# Tuning an antibody Fv against a Streptomyces DUF6093 family protein

Target sequence: MTSALDRLLAQGQMAARQLMTDRCRIEHSAGTDTTDDGQDIEQITTMYEGRCRVRPAAQAATTDRSGTVIVETWSYTVSVPLSVAGVRTGDAVQILASDDPALVGRRLRVKSIDRGTQITARRLACEEVAR

Starting Fv, numbered sequentially along each chain: VH: EVQLQQSGPDLVKPGASVKISCKTSGYTSTNSWMHWVKQSHGKSLEWIGGIKINSGKTSYNQKFKDKATMTVDKSSSTGYMELRSLTSEDSAVYYCTRGIVGDPYDVKLPYWGQGTLVTVSS VL: DIQMTQTTSSLSASLGDRVTITCSASQGVGFDVNWYQQKPDGTVKLLIYYAKNLKSGVPSRFSGSGSGTDYSLTISNLEPEDIATYYCQQDDDYPATFGGGTKLEIK

Predicted complex (target, then binder):
């Protein structure tokens, strides 16, 4: 990787961070412990809290081969800084602040995670879960 | 419960150095930052910098880059801040804090130590 | 550096009052405003993060508001334990900076 390419990627990563106007917390459940009295306690670890960009996934009504209209299911792409590591499929995402008040308090679940070289942000494909 | 215990107060001479310790107990995330904050007499709080406990990675406020050195002993969950070439301007209470798991520039400080008074006598 | 200004350095109020403490940023800081309480003994607690979010365990009489450059902390029913100095702080842009503080006293 050349130094010119490294500088371009760093500029793109900074610009992507500037566009992250939302705030989130991402939590991992490490499983459930049982107390001495038989109560279950979920072990939650915060994997990230900070800037993010929440976008609805590109969606369109489509027609399958039988002519049936496929109803859109709402989903989100959540972008976080590239430096964020350790986020896994199944992790919970809570939206803590947004210019769109309808997003605040929404709880999402990570379904897949972008990986690769020459990217400017970590993109998380998420689905909404019950509030 | 998260607790941060700082070393006791120091009275030091100009030109000397001081090293303040901060031991964390009860913290569940190893990825979070430990931050240091200065409070001079009659002045506001100033962010000095942060150090990531599990890696020793640092981020300094430019104002303090030549004054402060942060280190960590991750086996004991103890952070340190050394202040060098002390002057009367360095007399202050210094707080350690534990921040969130995030960017080094996201400085939200949910947990604070009791503070360490450093007095530089002329 | 973004300057955070609390123009009122000292404020007196009666028990039970509604008290509002203001903070102005030298440029827009979005949601990245946090509020801290420092008791007379030096103990510091985070009250509000992301401008409006109440930290767990903080009494509901505390609330945060504001956007852009103008932010405030409100105490809706002043109690004796609220005697403290209150600081706003931004972490929108490096380096994080604090306001000068507002000392709250009971009449």
């Amino acid at each position: 990787m050349t130094s010119a390419l490294d500088r371009l990627l760093a500029q793109g990563q900074m610009a992507a961070r500037q566009l992250m106007t939302d705030r989130c917390r991402i939590e991992h459940s490490a499983g459930t412990d049982t107390t001495d009295d038989g109560q279950d306690i979920e072990q939650i670890t915060t994997m990230y809290e900070g800037r993010c960009r929440v976008r609805p996934a590109a969606q369109a009504a489509t027609t399958d081969r039988s002519g049936t209209v496929i109803v859109e299911t709402w989903s989100y792409t959540v972008s976080v800084p590239l430096s964020v590591a350790g986020v896994r499929t199944g992790d919970a995402v809570q939206i803590l602040a947004s210019d769109d008040p309808a997003l605040v308090g929404r709880r999402l679940r990570v379904k897949s995670i972008d990986r690769g070289t020459q990217i400017t942000a970590r993109r998380l494909a998420c689905e909404e879960v019950a509030r | 419960e998260v607790q941060l215990q700082q070393s006791g107060p120091d009275l030091v001479k100009p030109g000397a150095s001081v090293k303040i310790s901060c031991k964390t107990s009860g913290y569940t995330s190893t990825n979070s930052w430990m931050h240091w904050v200065k409070q001079s007499h009659g002045k506001s709080l100033e962010w000095i910098g942060g150090i990531k406990i599990n890696s020793g990675k640092t981020s300094y406020n430019q104002k303090f880059k030549d004054k402060a050195t942060m280190t960590v002993d991750k086996s004991s969950s103890t952070g340190y801040m050394e202040l060098r070439s002390l002057t009367s301007e360095d007399s202050a209470v210094y707080y350690c804090t534990r921040g969130i798991v995030g960017d080094p520039y996201d400085v939200k400080l949910p947990y604070w130590g009791q503070g360490t008074l450093v007095t530089v006598s002329s | 550096d973004i300057q955070m200004t609390q123009t009122t350095s000292s404020l007196s109020a009666s028990l039970g009052d509604r008290v509002t403490i203001t903070c102005s940023a030298s440029q827009g800081v979005g949601f990245d405003v946090n509020w801290y309480q420092q008791k007379p003994d030096g103990t510091v607690k985070l009250l509000i993060y992301y401008a409006k979010n109440l930290k767990s365990g903080v009494p509901s009489r505390f609330s945060g508001s504001g956007s852009g450059t103008d932010y405030s902390l409100t105490i809706s029913n002043l109690e004796p334990e609220d005697i403290a100095t209150y600081y706003c702080q931004q972490d929108d842009d490096y380096p994080a900076t604090f306001g000068g503080g507002t000392k709250l006293e009971i009449k």

Every structure and outcome here is a computed prediction, not a laboratory measurement.

## VH p.Gly102Glu, VH p.Asp103Ser and VL p.Asp92Asn

Against the starting template, this mutant is at a large predicted disadvantage. It has no reliable pose. In the template, VH Gly102 in CDR-H3 grazes target Tyr48 and Glu49, while VH Asp103 and VL Asp92 (CDR-L3) form salt bridges with target Arg17 and Arg51, respectively. Neutralizing both aspartates and placing an acid near Glu49 could each hurt.

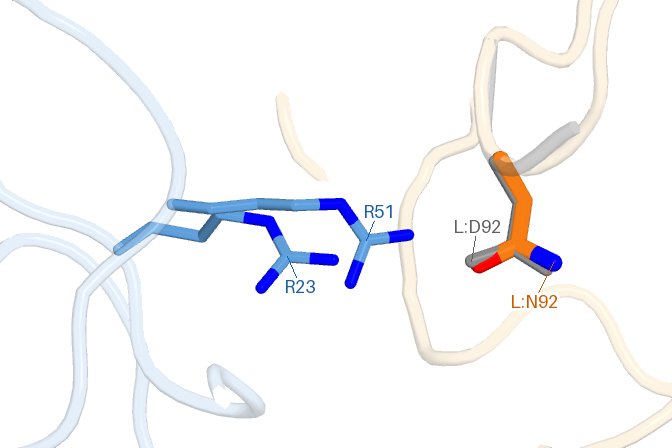
VL p.Asp92Asn overlaid on the template pose by target Arg23 and Arg51, with the old side chain gray, the new orange and target residues blue. Here and below, any dashes link polar atoms that lie close in one sampled model; a bond that most other predictions lack is treated as absent in the text.

## VH p.Lys108Leu and VH p.Pro110Asp

With these CDR-H3 substitutions, predicted affinity climbs, and the mutant becomes the template. VH Leu108 only brushes target Glu49, as the lysine did, and neither residue at VH 110 makes steady contact. The contacts don't explain the gain.

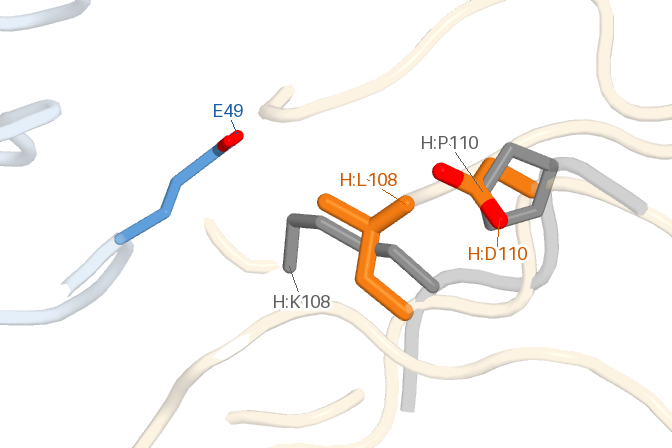
VH p.Lys108Leu and p.Pro110Asp, with target Glu49.

## VH p.Val101His, VH p.Gly102Tyr and VL p.Tyr49His

The computed binding call is a large loss. No dependable pose emerges. In the template, VH Val101 rests against target Thr46 and Tyr48 and pairs backbones with Glu49, while framework VL Tyr49 hydrogen-bonds to target Arg25. Two adjacent rings in CDR-H3 may crowd that backbone pairing.

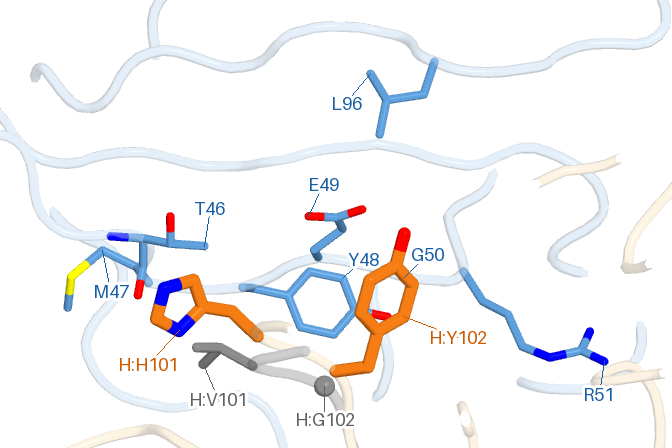
VH p.Val101His and p.Gly102Tyr overlaid on the template pose, along target Thr46 to Arg51.

## VH p.Asp106Thr, VL p.Asn53Asp and VL p.Asp91Thr

Relative to the template, this mutant is predicted to be a far poorer binder. Its placement is uncertain. Threonine cannot keep the salt bridge from VH Asp106 to target Arg17, and aspartate lacks the amide with which VL Asn53 (CDR-L2) likely bonds to the target's Leu96 backbone. VL Asp91 only skims target Arg51, so it has less to lose.

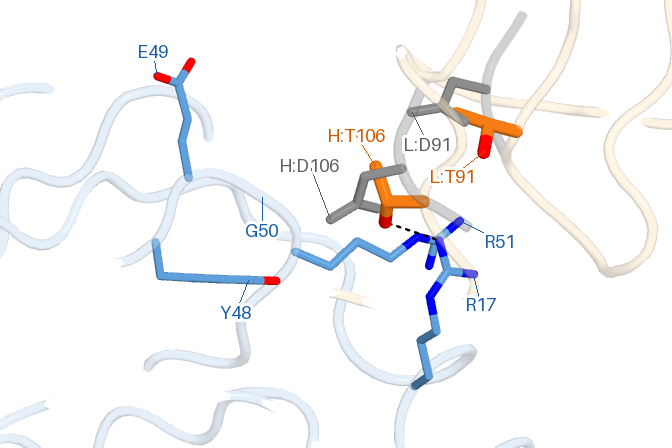
VH p.Asp106Thr and VL p.Asp91Thr, with target Arg17, Glu49 and Arg51.

## VH p.Ser32Tyr, VH p.Pro104Ile and VL p.Asp92Asn

The prediction here is enhanced binding, so all three carry forward. VH Tyr32 in CDR-H1 just reaches target Thr46, and VH Ile104 gives up the proline's faint contact with target Ser83. VL Asn92 trades a salt bridge and backbone hydrogen bond to target Arg51 for a light touch. That bridge appears dispensable, though these contacts don't account for the improvement.

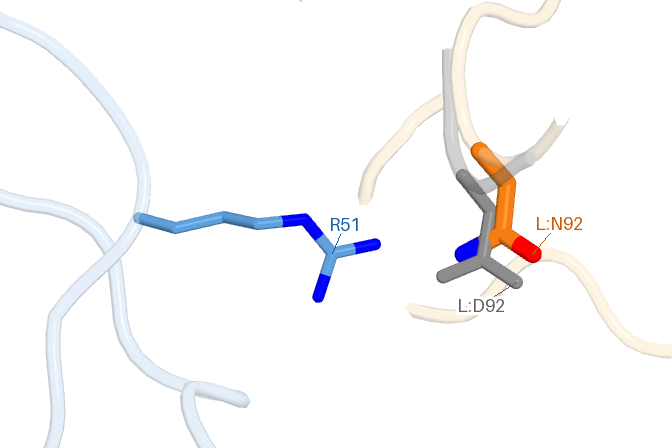
VL p.Asp92Asn beside target Arg51.

## VH p.Tyr32Asp, VL p.Asp32Gly and VL p.Tyr50Gln

This mutant is expected to bind much less strongly. VL Gly32 in CDR-L1 loses the salt bridges to target Arg23 and Arg51. VL Gln50 bonds to the backbone of target Thr21 and Asp22, where the tyrosine lay against Arg23 and Leu96, and VH Asp32 has no steady contact. The pose shifts, pulling VH Ile100 off target Glu49, perhaps because two VL anchors go at once.

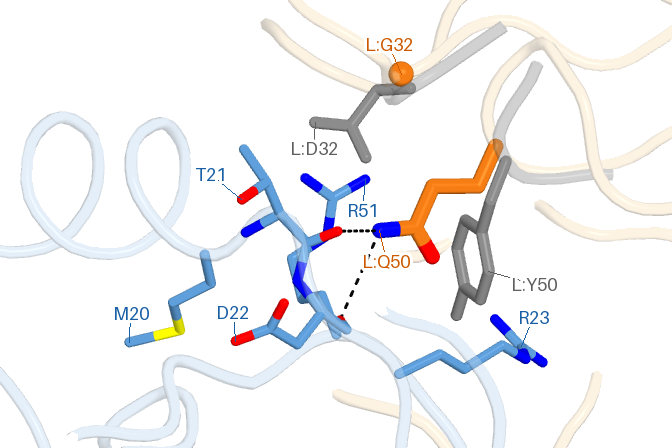
VL p.Tyr50Gln and p.Asp32Gly near target Thr21, Arg23 and Arg51, with the template overlaid on the new pose.

## VH p.Ser55Asn, VH p.Val101Pro and VL p.Tyr94Ser

Against the template, the predicted advantage goes to the mutant, which takes its place. VH Pro101 no longer packs against target Tyr48 but keeps Thr46 and the backbone bond to Glu49. Two hydrogen bonds appear: VH Asn31 to the target's Thr46 backbone, and VL Tyr50 to target Glu49. Proline may steady the loop, but it arrives with changes at VH 55 (CDR-H2) and VL 94 (CDR-L3), which make no steady contact before or after.

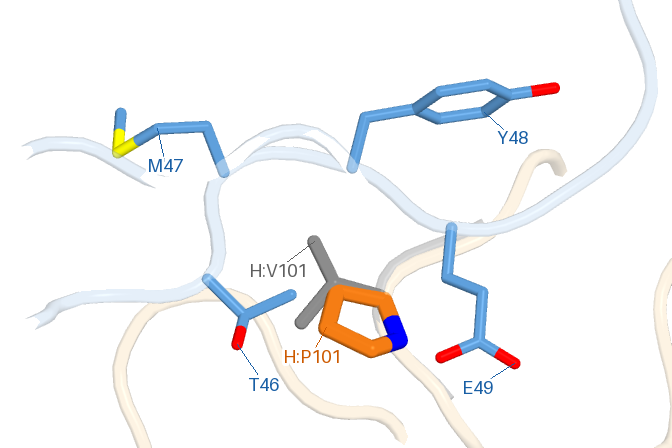
VH p.Val101Pro along target Thr46 to Glu49.

## VH p.Leu108Phe, VL p.Phe31Tyr and VL p.Tyr50Arg

With these substitutions, modelled affinity drops, and the template stays. VL Phe31 sat against target Ala97, Ser98 and Asp99; tyrosine there makes no steady contact. VL Arg50 bonds to the target's Thr21 backbone and lies against Arg23, plausibly an awkward meeting of positive charges. VH Phe108 merely grazes that arginine. As the pose moves, VL Asp32 loses target Arg23 and VL Asn53 loses target Leu96.

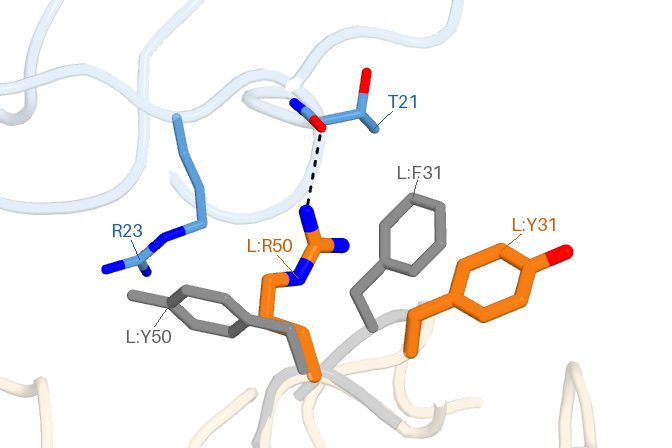
VL p.Tyr50Arg and p.Phe31Tyr with target Thr21 and Arg23, the template overlaid on the new pose.

## VH p.Asn31Val, VH p.Pro101Glu and VH p.Gly102Leu

The predicted call for binding is a heavy loss. The mutant finds no convincing pose. VH Val31 has no polar side chain for the target's Thr46 backbone, VH Glu101 would bring negative charge toward target Glu49, and VH Leu102 adds bulk where glycine may be needed.

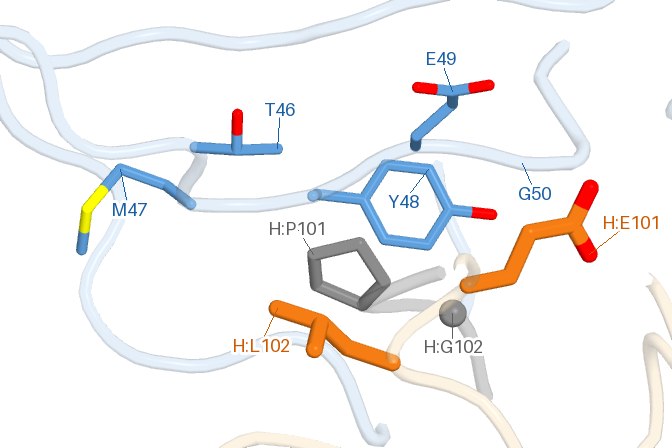
VH p.Pro101Glu and p.Gly102Leu, with target Thr46 to Gly50.

## VH p.Asn31Asp, VH p.Ile100Val and VH p.Gly102Glu

Compared with the template, these substitutions make a much poorer binder in the model. Again the pose is unresolved. VH Asp31 lacks the hydrogen-bond donor that probably engages target Thr46. VH Val100 shortens a side chain resting on target Glu49, and VH Glu102 could repel that same glutamate.

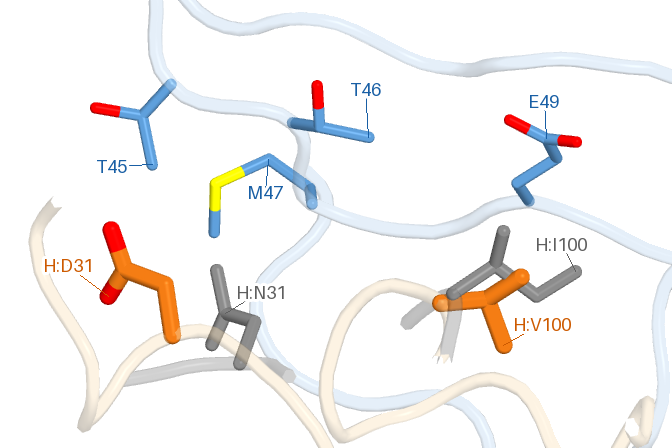
VH p.Asn31Asp and p.Ile100Val overlaid on the template pose, near target Thr46 and Glu49.

## VH p.Ile100Val, VH p.Asp103Ser and VL p.Asn92Val

The prediction is reduced binding. VH Val100 still packs against target Glu49, and VL Val92 only brushes target Arg17 and Arg51. VH Ser103, however, loses the aspartate's salt bridge to target Arg17 and its packing on Pro81. The bridge from VH Asp106 disappears too, making the lost grip on Arg17 the likeliest cause.

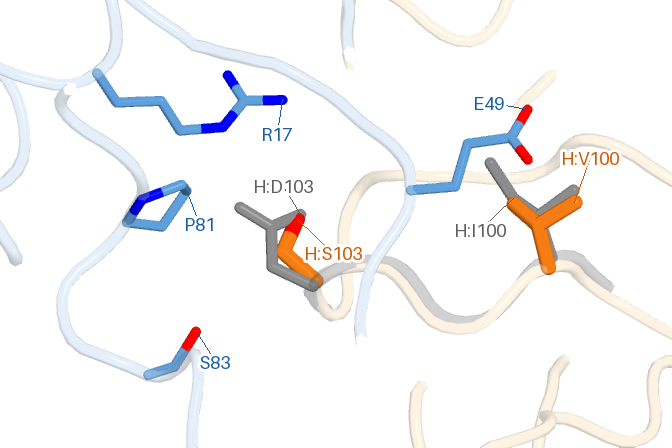
VH p.Asp103Ser and p.Ile100Val, with target Arg17, Glu49 and Pro81.

## VH p.Gly102Lys, VL p.Tyr50Trp and VL p.Asn53Asp

This mutant is predicted to bind far more weakly. In a displaced pose, VH Lys102 makes a backbone hydrogen bond with target Ser83, while VH Ile100 and Pro101 lose their packing on target Glu49 and Thr46. VL Trp50 covers target Arg23, Glu49 and Gly50 but drops Leu96. VL Asp53 also leaves target Leu96, landing near the like-charged Glu49. Even a positive residue at VH 102 fails in this combination, hinting that size or backbone shape matters there.

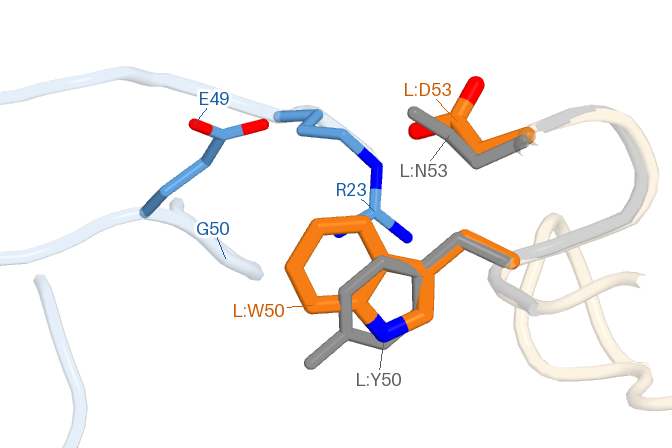
VL p.Tyr50Trp and p.Asn53Asp near target Arg23, Glu49 and Gly50, with the template overlaid on the new pose.

## VH p.Asp103Trp and VL p.Asn53Leu

Against the template, this pair is at a steep predicted disadvantage. VH Trp103 packs against target Arg17 and Pro81 but cannot form a salt bridge, and VH Tyr105 and Asp106 both lose their hold on that arginine. VL Leu53 touches target Leu96 without the hydrogen bond. Hydrophobic contact seems a poor replacement for these polar links.

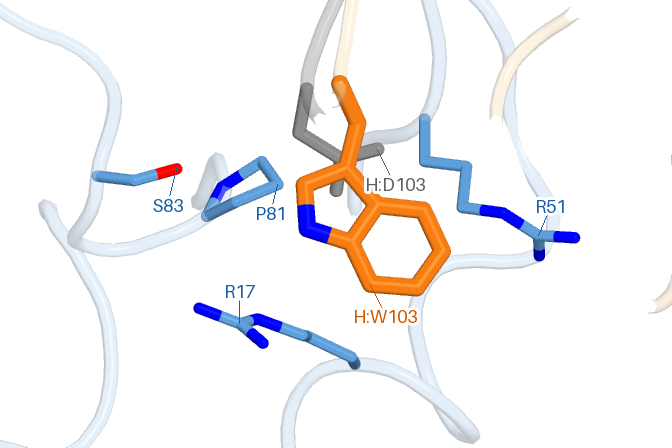
VH p.Asp103Trp, with target Arg17 and Pro81.

## VH p.Thr30Ala and VL p.Ala51Val

With this pair, predicted affinity is roughly preserved, and the template stays. Neither position, in CDR-H1 and CDR-L2 respectively, makes steady target contact before or after. The hydrogen bond from VL Tyr50 to target Glu49 vanishes, suggesting it is not essential.

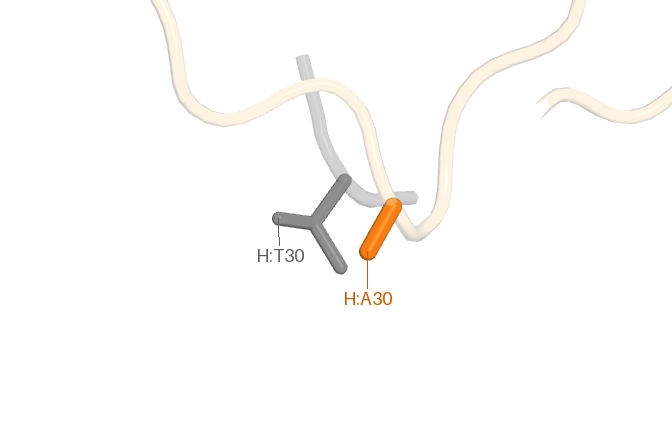
VH p.Thr30Ala, with no target residue close enough to draw.

## VH p.Asn31Leu, VH p.Tyr32Phe and VL p.Asn53Arg

The modelled binding call is a loss, so the template is kept. VH Leu31 exchanges the hydrogen bond to the target's Thr46 backbone for glancing contacts with Thr45 to Met47, and VH Phe32 no longer reaches the target steadily. VL Arg53 keeps the backbone bond to target Leu96 and adds packing, so suspicion falls on CDR-H1.

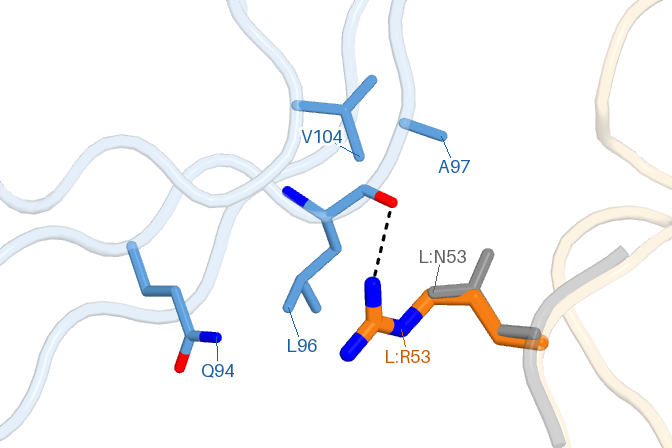
VL p.Asn53Arg near target Leu96 and Ala97.

## What this target wants from a binder

The best design is the mutant that introduces VH p.Val101Pro, with a confidently modelled interface and far better predicted binding than the start. It also carries VH p.Ser32Tyr, p.Ser55Asn, p.Pro104Ile, p.Lys108Leu and p.Pro110Asp, plus VL p.Asp92Asn and p.Tyr94Ser.

Final Fv: VH: EVQLQQSGPDLVKPGASVKISCKTSGYTSTNYWMHWVKQSHGKSLEWIGGIKINNGKTSYNQKFKDKATMTVDKSSSTGYMELRSLTSEDSAVYYCTRGIPGDIYDVLLDYWGQGTLVTVSS VL: DIQMTQTTSSLSASLGDRVTITCSASQGVGFDVNWYQQKPDGTVKLLIYYAKNLKSGVPSRFSGSGSGTDYSLTISNLEPEDIATYYCQQDNDSPATFGGGTKLEIK

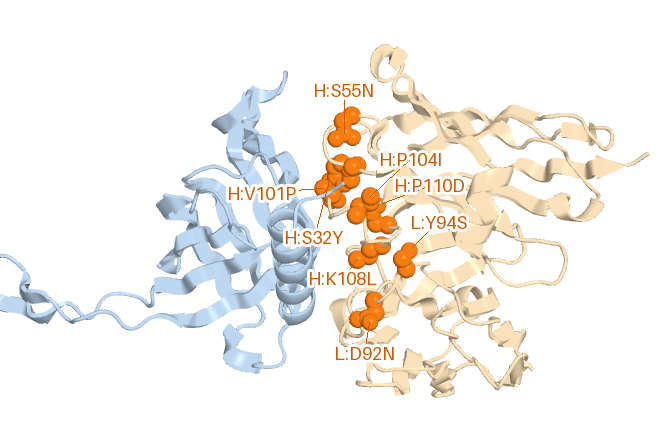
The final complex, target pale blue and binder pale orange, with side chains that differ from the start as orange spheres.

The predictions favor acids facing the target's arginines: VH Asp103 and Asp106 at Arg17, supported by VH Tyr105, and VL Asp32 at Arg23 and Arg51. Along the target's Thr46 to Glu49 strand, they favor compact, nonpolar VH Ile100 and Pro101, followed by Gly102.

They also favor aromatic packing, with VL Phe31 on target Ala97 to Asp99 and VL Tyr50 on target Arg23 and Leu96. Hydrogen-bond donors at VH 31 and VL 53 suit the target backbone at Thr46 and Leu96.

The computed results argue against any side chain at VH 102, added acids near target Glu49, and hydrophobic replacements for polar anchors. Because every mutant combines substitutions, each of these preferences remains an inference.